The target was a bacterial cyclic pyranopterin monophosphate synthase.

Target sequence: MELSHVDENGAKMVDVGEKSATKRTAVARGEIKTKPETIILLTNKETPKGDVLNTARVAGIMAAKNTSSLIPMCHNVPLDNVKIEFEIGRDKVVVTATAVATYKTGVEMEALVAVSVASLTIYDMLKAVDKSMVIGEICLLKKEGGKSGIYERV

Starting binder sequence: NPEVDAIVMIIYRSVKYAKELGIDDYTITGVFDNEKDAEEFRRKIEKLLKEKGLSTDNVRVKLAQ

Predicted starting complex, target first:
């Protein structure tokens, strides 16, 4: 097993100077589990900044663009696109983020950060009515690009 | 059905505000426990979006697993 952010002296950033830039895509997912009545109450909530879901989308996109400020060992990656998608069920919201870049490292962390911050934003806007919500199952679904090939969660 | 109606309104508002923000590269999906509720949602969301001059292109429906 190789750890890309560690050497015999501790943590360090991956040296990417000799790598070529390639197209990199990563998809991450998480969910916010709620009470069913929390989903129903969401129908009547608006803010001056827009609705809960579009506020969360913007927050997630902004966070992805600033991932190197949040995750210390990540390079600053200029993203080509970040897309945030929602699934709305009776008692949960599923958040999926897709990050795309042309760069020397993958964009897994950018996708994971986008999901995490979008999920936290939904939680923050609904916490007054449901303190029992659980953000969970944050994981990588897919990555592609680079020499390691395609990863896809089963 | 109040659960279906809630999801219709959530998704309608998300589509409306996404258009106002200029966001068009996304999907939003309603997830239902049975086909009856999924079809009720499809009918209602298509009708509401059409009435409001909004596209259905970004809306999906699926059954829970």
């Amino acid at each position: 097993m190789e750890l890309s952010h560690v050497d015999e002296n501790g943590a360090k950033m991956v040296d990417v100077g000799e790598k070529s830039a390639t197209k990199r895509t990563a998809v991450a997912r998480g969910e916010i589990k709620t009470k069913p009545e929390t989903i129903i109450l969401l129908t009547n909530k608006e803010t001056p900044k827009g609705d809960v879901l579009n506020t969360a989308r913007v927050a997630g996109i902004m966070a992805a663009k600033n991932t190197s400020s949040l995750i210390p060992m990540c390079h600053n990656v200029p993203l080509d696109n970040v897309k945030i998608e929602f699934e709305i069920g009776r008692d949960k919201v599923v958040v999926t983020a897709t990050a795309v870049a042309t760069y020397k490292t993958g964009v897994e962390m950018e996708a994971l950060v986008a999901v995490s911050v979008a999920s936290l934003t939904i939680y923050d806007m609904l916490k007054a009515v449901d303190k029992s919500m659980v953000i969970g199952e944050i994981c990588l679904l897919k990555k592609e690009g680079g020499k390691s090939g395609i990863y896809e969660r089963v | 059905n109040p659960e279906v109606d809630a999801i219709v309104m959530i998704i309608y508002r998300s589509v409306k505000y996404a258009k106002e923000l200029g966001i068009d590269d996304y999907t939003i999906t309603g997830v239902f426990d049975n086909e009856k509720d999924a079809e009720e949602f499809r009918r209602k969301i298509e009708k509401l979006l059409k009435e409001k001059g909004l596209s259905t292109d970004n809306v999906r429906v699926k059954l829970a697993q």

All structures and outcomes here were computed, with the effect of each swap inferred from a predicted complex rather than measured.

## E3R and G30D

The variant with E3R and G30D ranked far below the starting design. In the binder's first helix, E3 had rested against target R90, while G30, in the first strand, had grazed target I88. The variant could not be placed reliably on the target. Arginine may have repelled R90, or aspartate may have fitted badly beside the nonpolar I88. The starting design remained the running best.

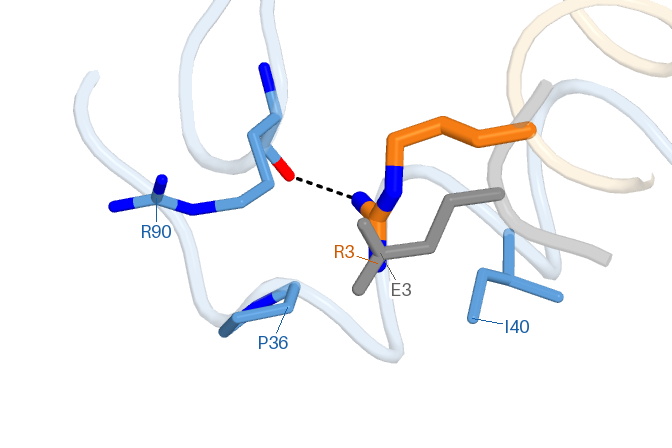
E3R near target P36, I40 and R90, with the old side chain in gray, the new one in orange and target residues in blue. In every panel, a dashed line is a polar contact in that particular model; the text goes by what most predictions agree on, which may be fewer bonds.

## T27P and I28T

Swapping in T27P and I28T gave a far poorer predicted binder, and neither was kept. In the binder's first strand, T27 had hydrogen-bonded to target E85 and I28 had packed against target I88. No dependable complex emerged. Proline lacks a backbone NH and threonine offers less nonpolar surface than isoleucine, so either could have weakened this strand's pairing with the target.

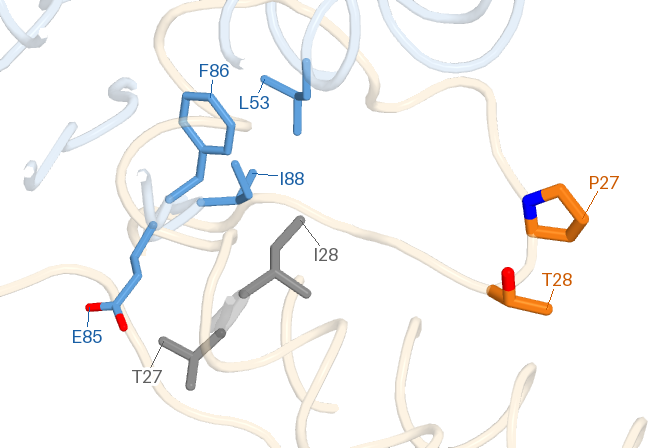
T27P and I28T overlaid on the earlier design's pose, with target L53, E85, F86 and I88.

## Y17L and Y26R

The predicted effect of Y17L with Y26R was strongly negative. The binder's helical Y17 had hydrogen-bonded to target E46 and lain against E46, G50 and D51, and its loop residue Y26 had leaned on target R57. The variant's position was uncertain. Leucine could not supply the hydrogen bond, and arginine may have put a positive charge beside R57. Both tyrosines stayed.

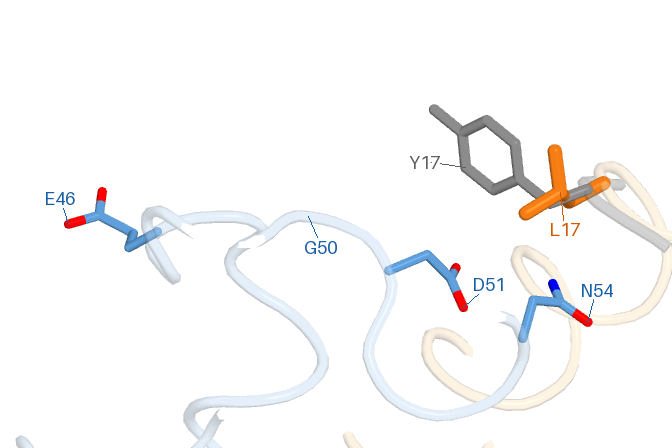
Y17L with target E46, G50, D51 and N54.

## S14D and A18N

With S14D and A18N, both in the first helix, the design ranked higher and became the running best. Binder S14 had hydrogen-bonded to target N54, which A18 only brushed. Now D14 formed a salt bridge with target R57 and packed against L53, and N18 hydrogen-bonded to R57 as well. Giving this arginine two polar partners plausibly outweighed the closeness of D14 to the like-charged target D51. Binder T27 also gained a backbone hydrogen bond to target E85, although Y26 lost its packing on R57.

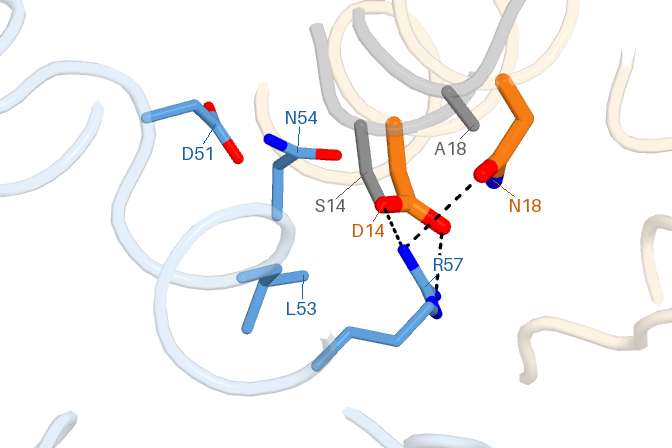
S14D and A18N with target D51, L53, N54 and R57.

## E3Q and I28L

Combining E3Q with I28L left the ranking about level, so the running best stood. Binder E3 had packed on target I40 and formed a salt bridge with R90, whereas Q3 lay against R90 and hydrogen-bonded to its backbone. In the strand, L28 pressed on target F86, which I28 had only skimmed. The salt bridge seemed replaceable, unless the added packing made up for it.

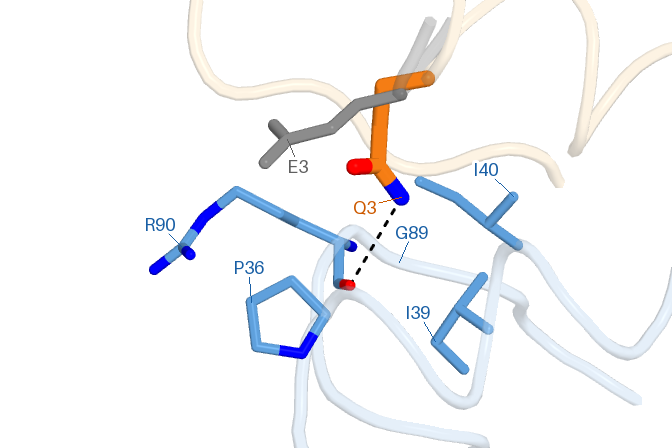
E3Q with target P36, I39, I40, G89 and R90.

## L21F and G30V

The L21F and G30V variant ranked much lower and was dropped. Binder L21 had grazed target N54, and the larger F21 reached target V58. V30, like the glycine before it, hardly met target I88. Further back along the helix, binder I7 lost its packing on target I88 and G89, and M9 came away from target T43. The added bulk may have shifted the helix, gaining one contact at the expense of several.

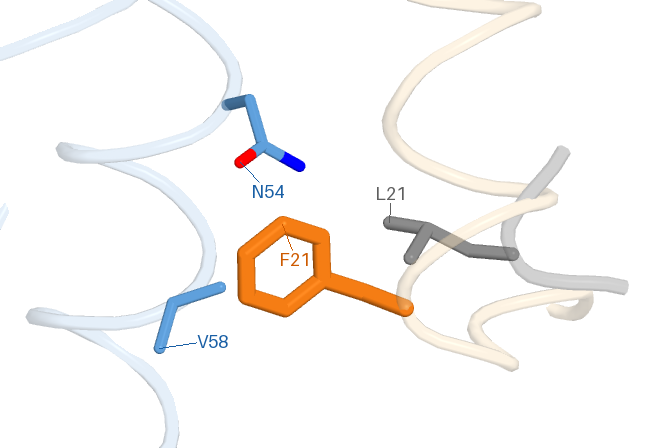
L21F with target N54 and V58.

## P2K and A6Q

P2K together with A6Q made a much poorer predicted binder, and the running best was unchanged. Early in the binder's helix, P2 had only brushed target I40, while A6 had packed against it. The variant found no trustworthy pose. One possibility is that glutamine was too long and polar for the space alanine had filled.

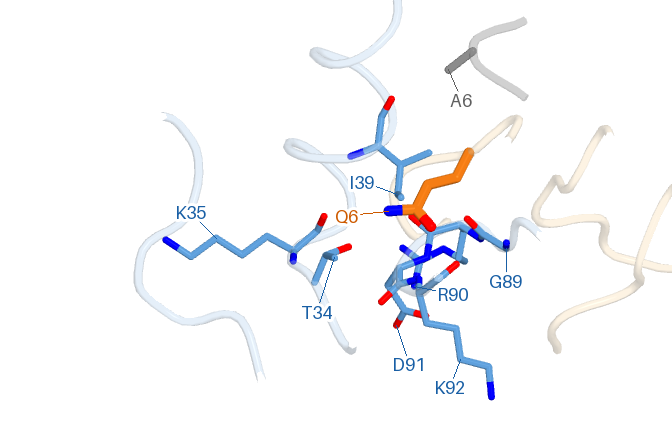
A6Q overlaid on the earlier design's pose, with target residues including I39, G89 and R90.

## E3M and K62L

For E3M with K62L, the predicted effect was sharply negative, and the pair was set aside. Binder E3 had formed a salt bridge with target R90, and K62, in the second strand, had formed one with target E87. Both new side chains were uncharged and so could make neither bridge. The complex was too uncertain to show which change mattered.

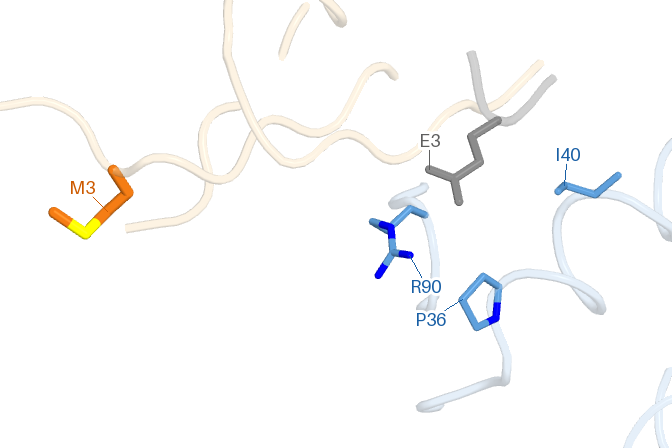
E3M overlaid on the earlier design's pose, with target P36, I40 and R90.

## P2K and N18A

A variant carrying P2K and N18A ranked about the same as the running best and did not replace it. Binder K2 stayed at the fringe of target I40, as proline had. A18 gave up the hydrogen bond to target R57, but binder D14 gained hydrogen bonds to target N54 and L21 settled against that residue, perhaps compensating. N18 therefore looked dispensable with D14 present. The tolerance of P2K here also pointed to A6Q as the likelier cause of the earlier fall.

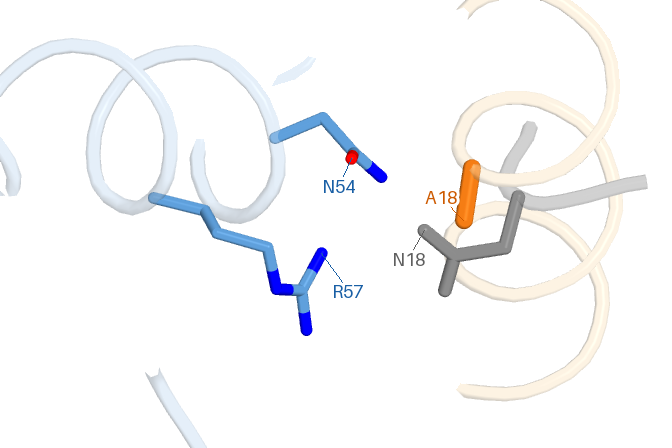
N18A with target N54 and R57.

## P2W and I7T

The design fell far down the ranking with P2W and I7T, and neither was retained. Binder P2 had made little contact, but I7 had packed on target I88 and G89. No reliable placement was found. The smaller, polar threonine probably covered that patch less well, though the bulky tryptophan may also have interfered.

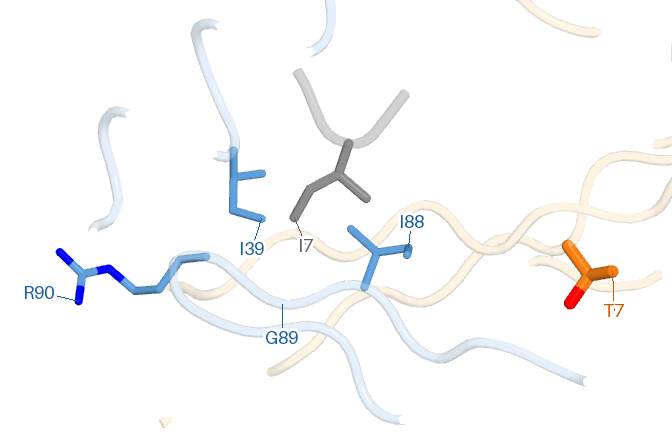
I7T overlaid on the earlier design's pose, with target I39, I88, G89 and R90.

## D14A and T27K

D14A paired with T27K ranked far lower, leaving the running best in place. Binder D14 had bridged to target R57 and packed on L53, whereas A14 made no lasting contact, and N18 lost its hydrogen bond to R57 too. K27 kept the backbone hydrogen bond to target E85 but lost threonine's other one, and formed no salt bridge despite the opposite charges. Depriving R57 of both partners is a plausible explanation, although the two swaps were not separated.

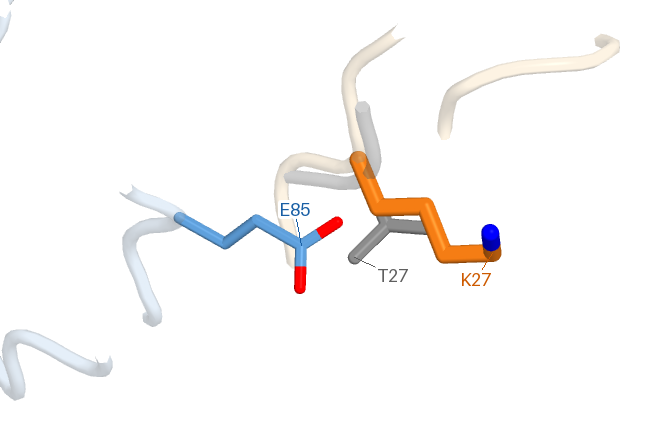
T27K with target E85.

## I28L and D33T

Introducing I28L and D33T produced a far poorer predicted binder, which was discarded. Binder I28 had lightly touched target L53 and F86, and the loop residue D33 had just reached target R90. The variant's pose was unresolved. Since I28L had been tolerated alongside E3Q, suspicion fell on D33T. The slight contact of D33 does not explain so large a drop, but its charge or its role in shaping the loop might.

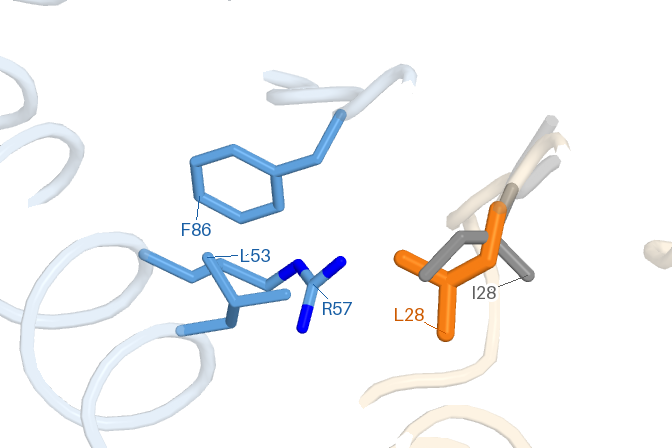
I28L with target L53, R57 and F86.

## E3Y and D25P

The predicted effect of E3Y and D25P was negative, and neither was carried forward. Binder Y3 spread across target P36, I40 and R90, giving up glutamate's salt bridge. In the binder's loop, D25 had been salt-bridged to target K83, while P25 held no steady contact. Neighboring Y26 gained packing on target R57 and K83, but binder N18 lost its hydrogen bond to R57. The extra packing apparently did not repay the lost polar contacts or a stiffer loop.

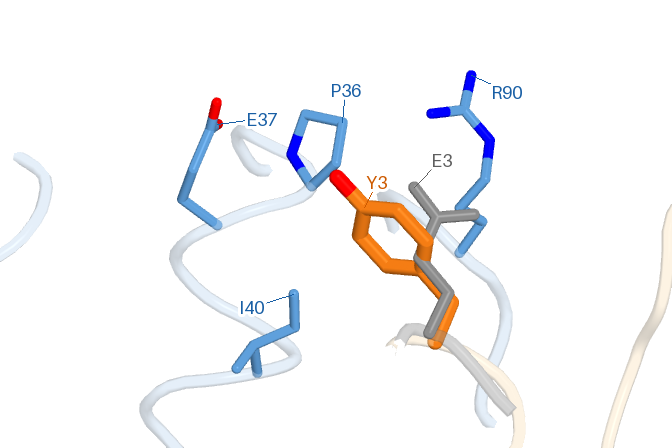
E3Y with target P36, E37, I40 and R90.

## I10Y and T29E

With I10Y and T29E, the variant ranked far beneath the running best and was not kept. Binder I10 had nestled among target L42, T43 and I88. T29 had made backbone hydrogen bonds with target F86 and I88 while lying against E87. No credible pose resulted. Tyrosine may have overfilled the space around I10, and glutamate may have been repelled by E87.

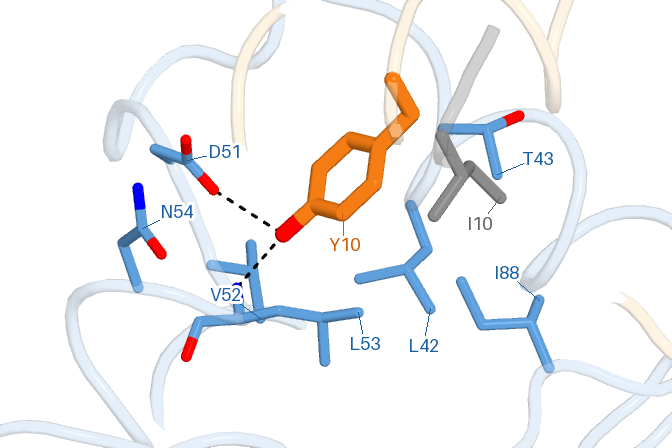
I10Y with target residues including L42, T43, L53 and I88.

## P2V and M9L

P2V and M9L had essentially no predicted effect, and the running best stayed. Binder V2 grazed target I40 as proline had, and L9 took over methionine's packing on target T43. Both helix positions seemed to accept these nonpolar replacements without gaining anything.

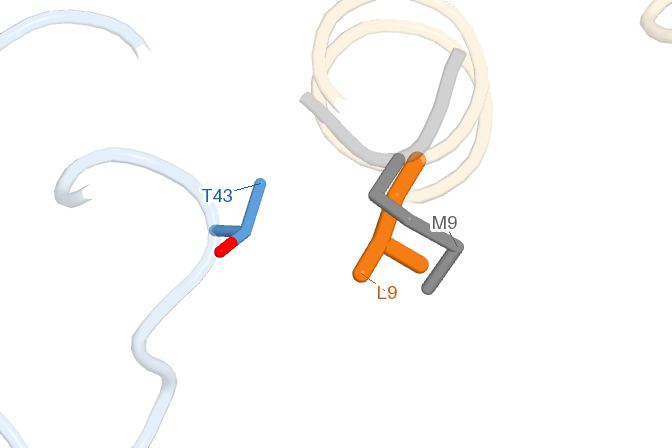
M9L with target T43.

## I7V and D33S

The I7V and D33S variant was a much poorer predicted binder and was dropped. Binder I7 had covered target I88 and G89, and D33 had sat at the edge of target R90. The variant could not be docked with confidence. Valine shortened the nonpolar side chain and serine removed a charge near R90. Each position had now featured in two large falls, but always with a second swap, so the blame stayed uncertain.

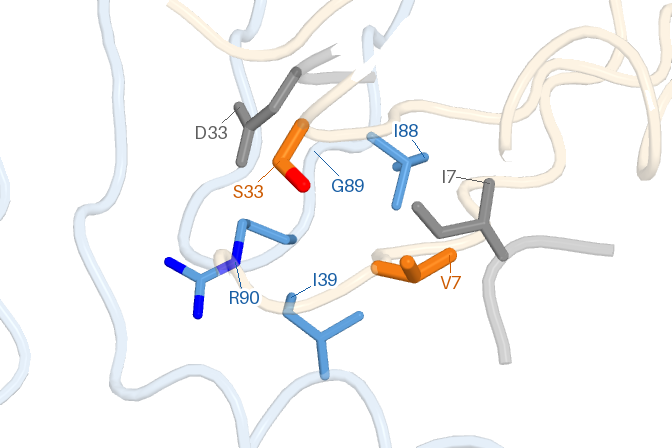
I7V and D33S overlaid on the earlier design's pose, with target I39, I88, G89 and R90.

## E3M and M9Q

E3M combined with M9Q ranked higher, and this variant became the running best. Binder E3 had touched target I40 and bridged to R90, whereas M3 packed against P36, I39, I40 and R90. Q9 rested on target T43 as methionine had, and binder D25 gained a hydrogen bond to target N81. A flexible nonpolar side chain plausibly suited the largely hydrophobic patch around position 3, though M9Q may have contributed. The result also suggested that K62L lay behind the earlier fall with E3M.

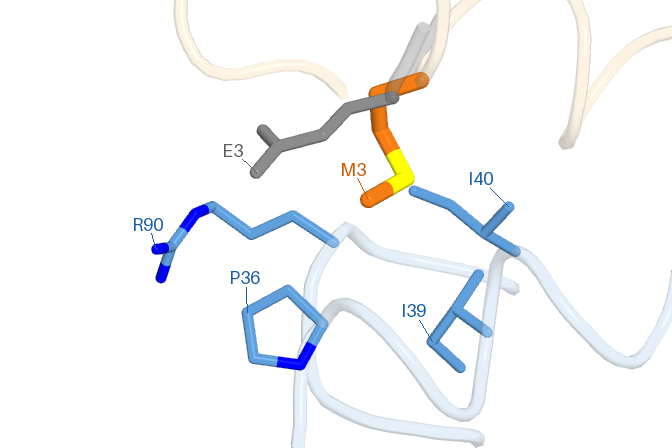
E3M with target P36, I39, I40 and R90.

## V31I and K62I

Adding V31I and K62I sent the ranking far lower, so neither was kept. Binder V31 had packed on target I88 and shared a backbone hydrogen bond with it, and K62 had formed the salt bridge to target E87. The modelled complex was unreliable. As with K62L, a nonpolar residue could not pair with E87, although the larger I31 may also have crowded the strands.

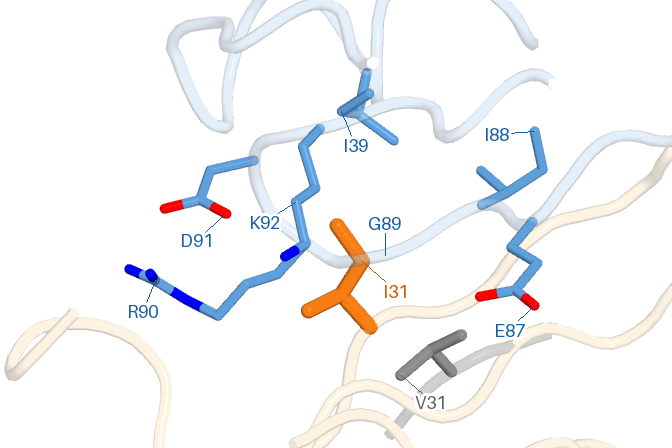
V31I overlaid on the earlier design's pose, with target residues including I39, E87, I88 and R90.

## I23K and I28V

I23K with I28V gave a poorer predicted binder, and the running best held. In the binder's loop, I23 had brushed target R57, while K23 instead just reached target I61. V28 kept isoleucine's packing on target F86, but binder N18 lost its hydrogen bond to R57. Lysine may have unsettled the area around that arginine, though these small contact changes do not fully explain the drop.

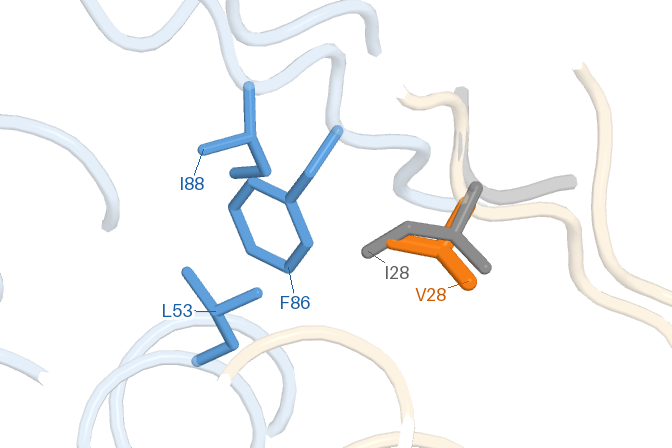
I28V with target L53, F86 and I88.

## The final design

The best design overall carried E3M, M9Q, S14D and A18N. It ranked far above the starting design, and its interface was predicted with confidence.

Final binder sequence: NPMVDAIVQIIYRDVKYNKELGIDDYTITGVFDNEKDAEEFRRKIEKLLKEKGLSTDNVRVKLAQ

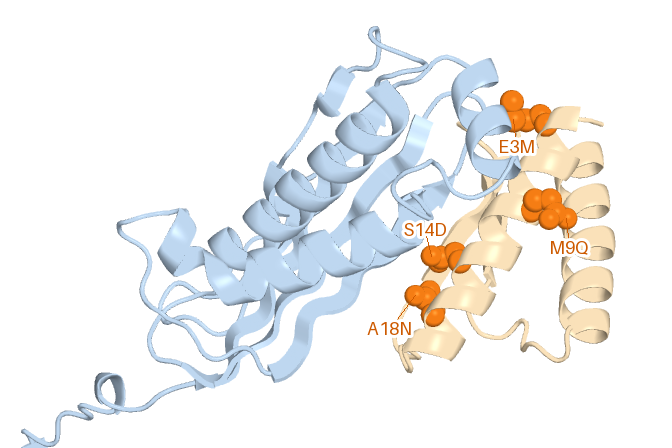
The whole final complex, with the target in pale blue, the binder in pale orange and side chains that differ from the start as orange spheres.

## What the target wants

The predictions favored a binder that lays a helix across the target's nonpolar surface and pairs a strand with target E85 to I88. On the helix, they favored methionine at 3 against target P36, I39 and I40, a small alanine at 6, and isoleucines at 7 and 10 against target I88. Binder positions 2 and 9 were more forgiving. On the strand, T27, T29 and V31 supplied backbone hydrogen bonds, with a nonpolar residue at 28 against target F86.

Around this core, the predictions favored complementary charges: binder D14 with target R57, R13 with target D51, D25 with target K83, and K62 with target E87. Binder N18 added an apparently optional hydrogen bond to R57, and Y17 and Y26 packed near target N54 and R57, respectively.

Because swaps came in pairs, the cautions are inferences. The predictions argued against extra bulk at binder positions 6, 10 and 30, smaller side chains at 7, proline at 25 or 27, and like charges facing target R57, E87 or R90. They also argued against removing the charges of binder D14, D33 or K62.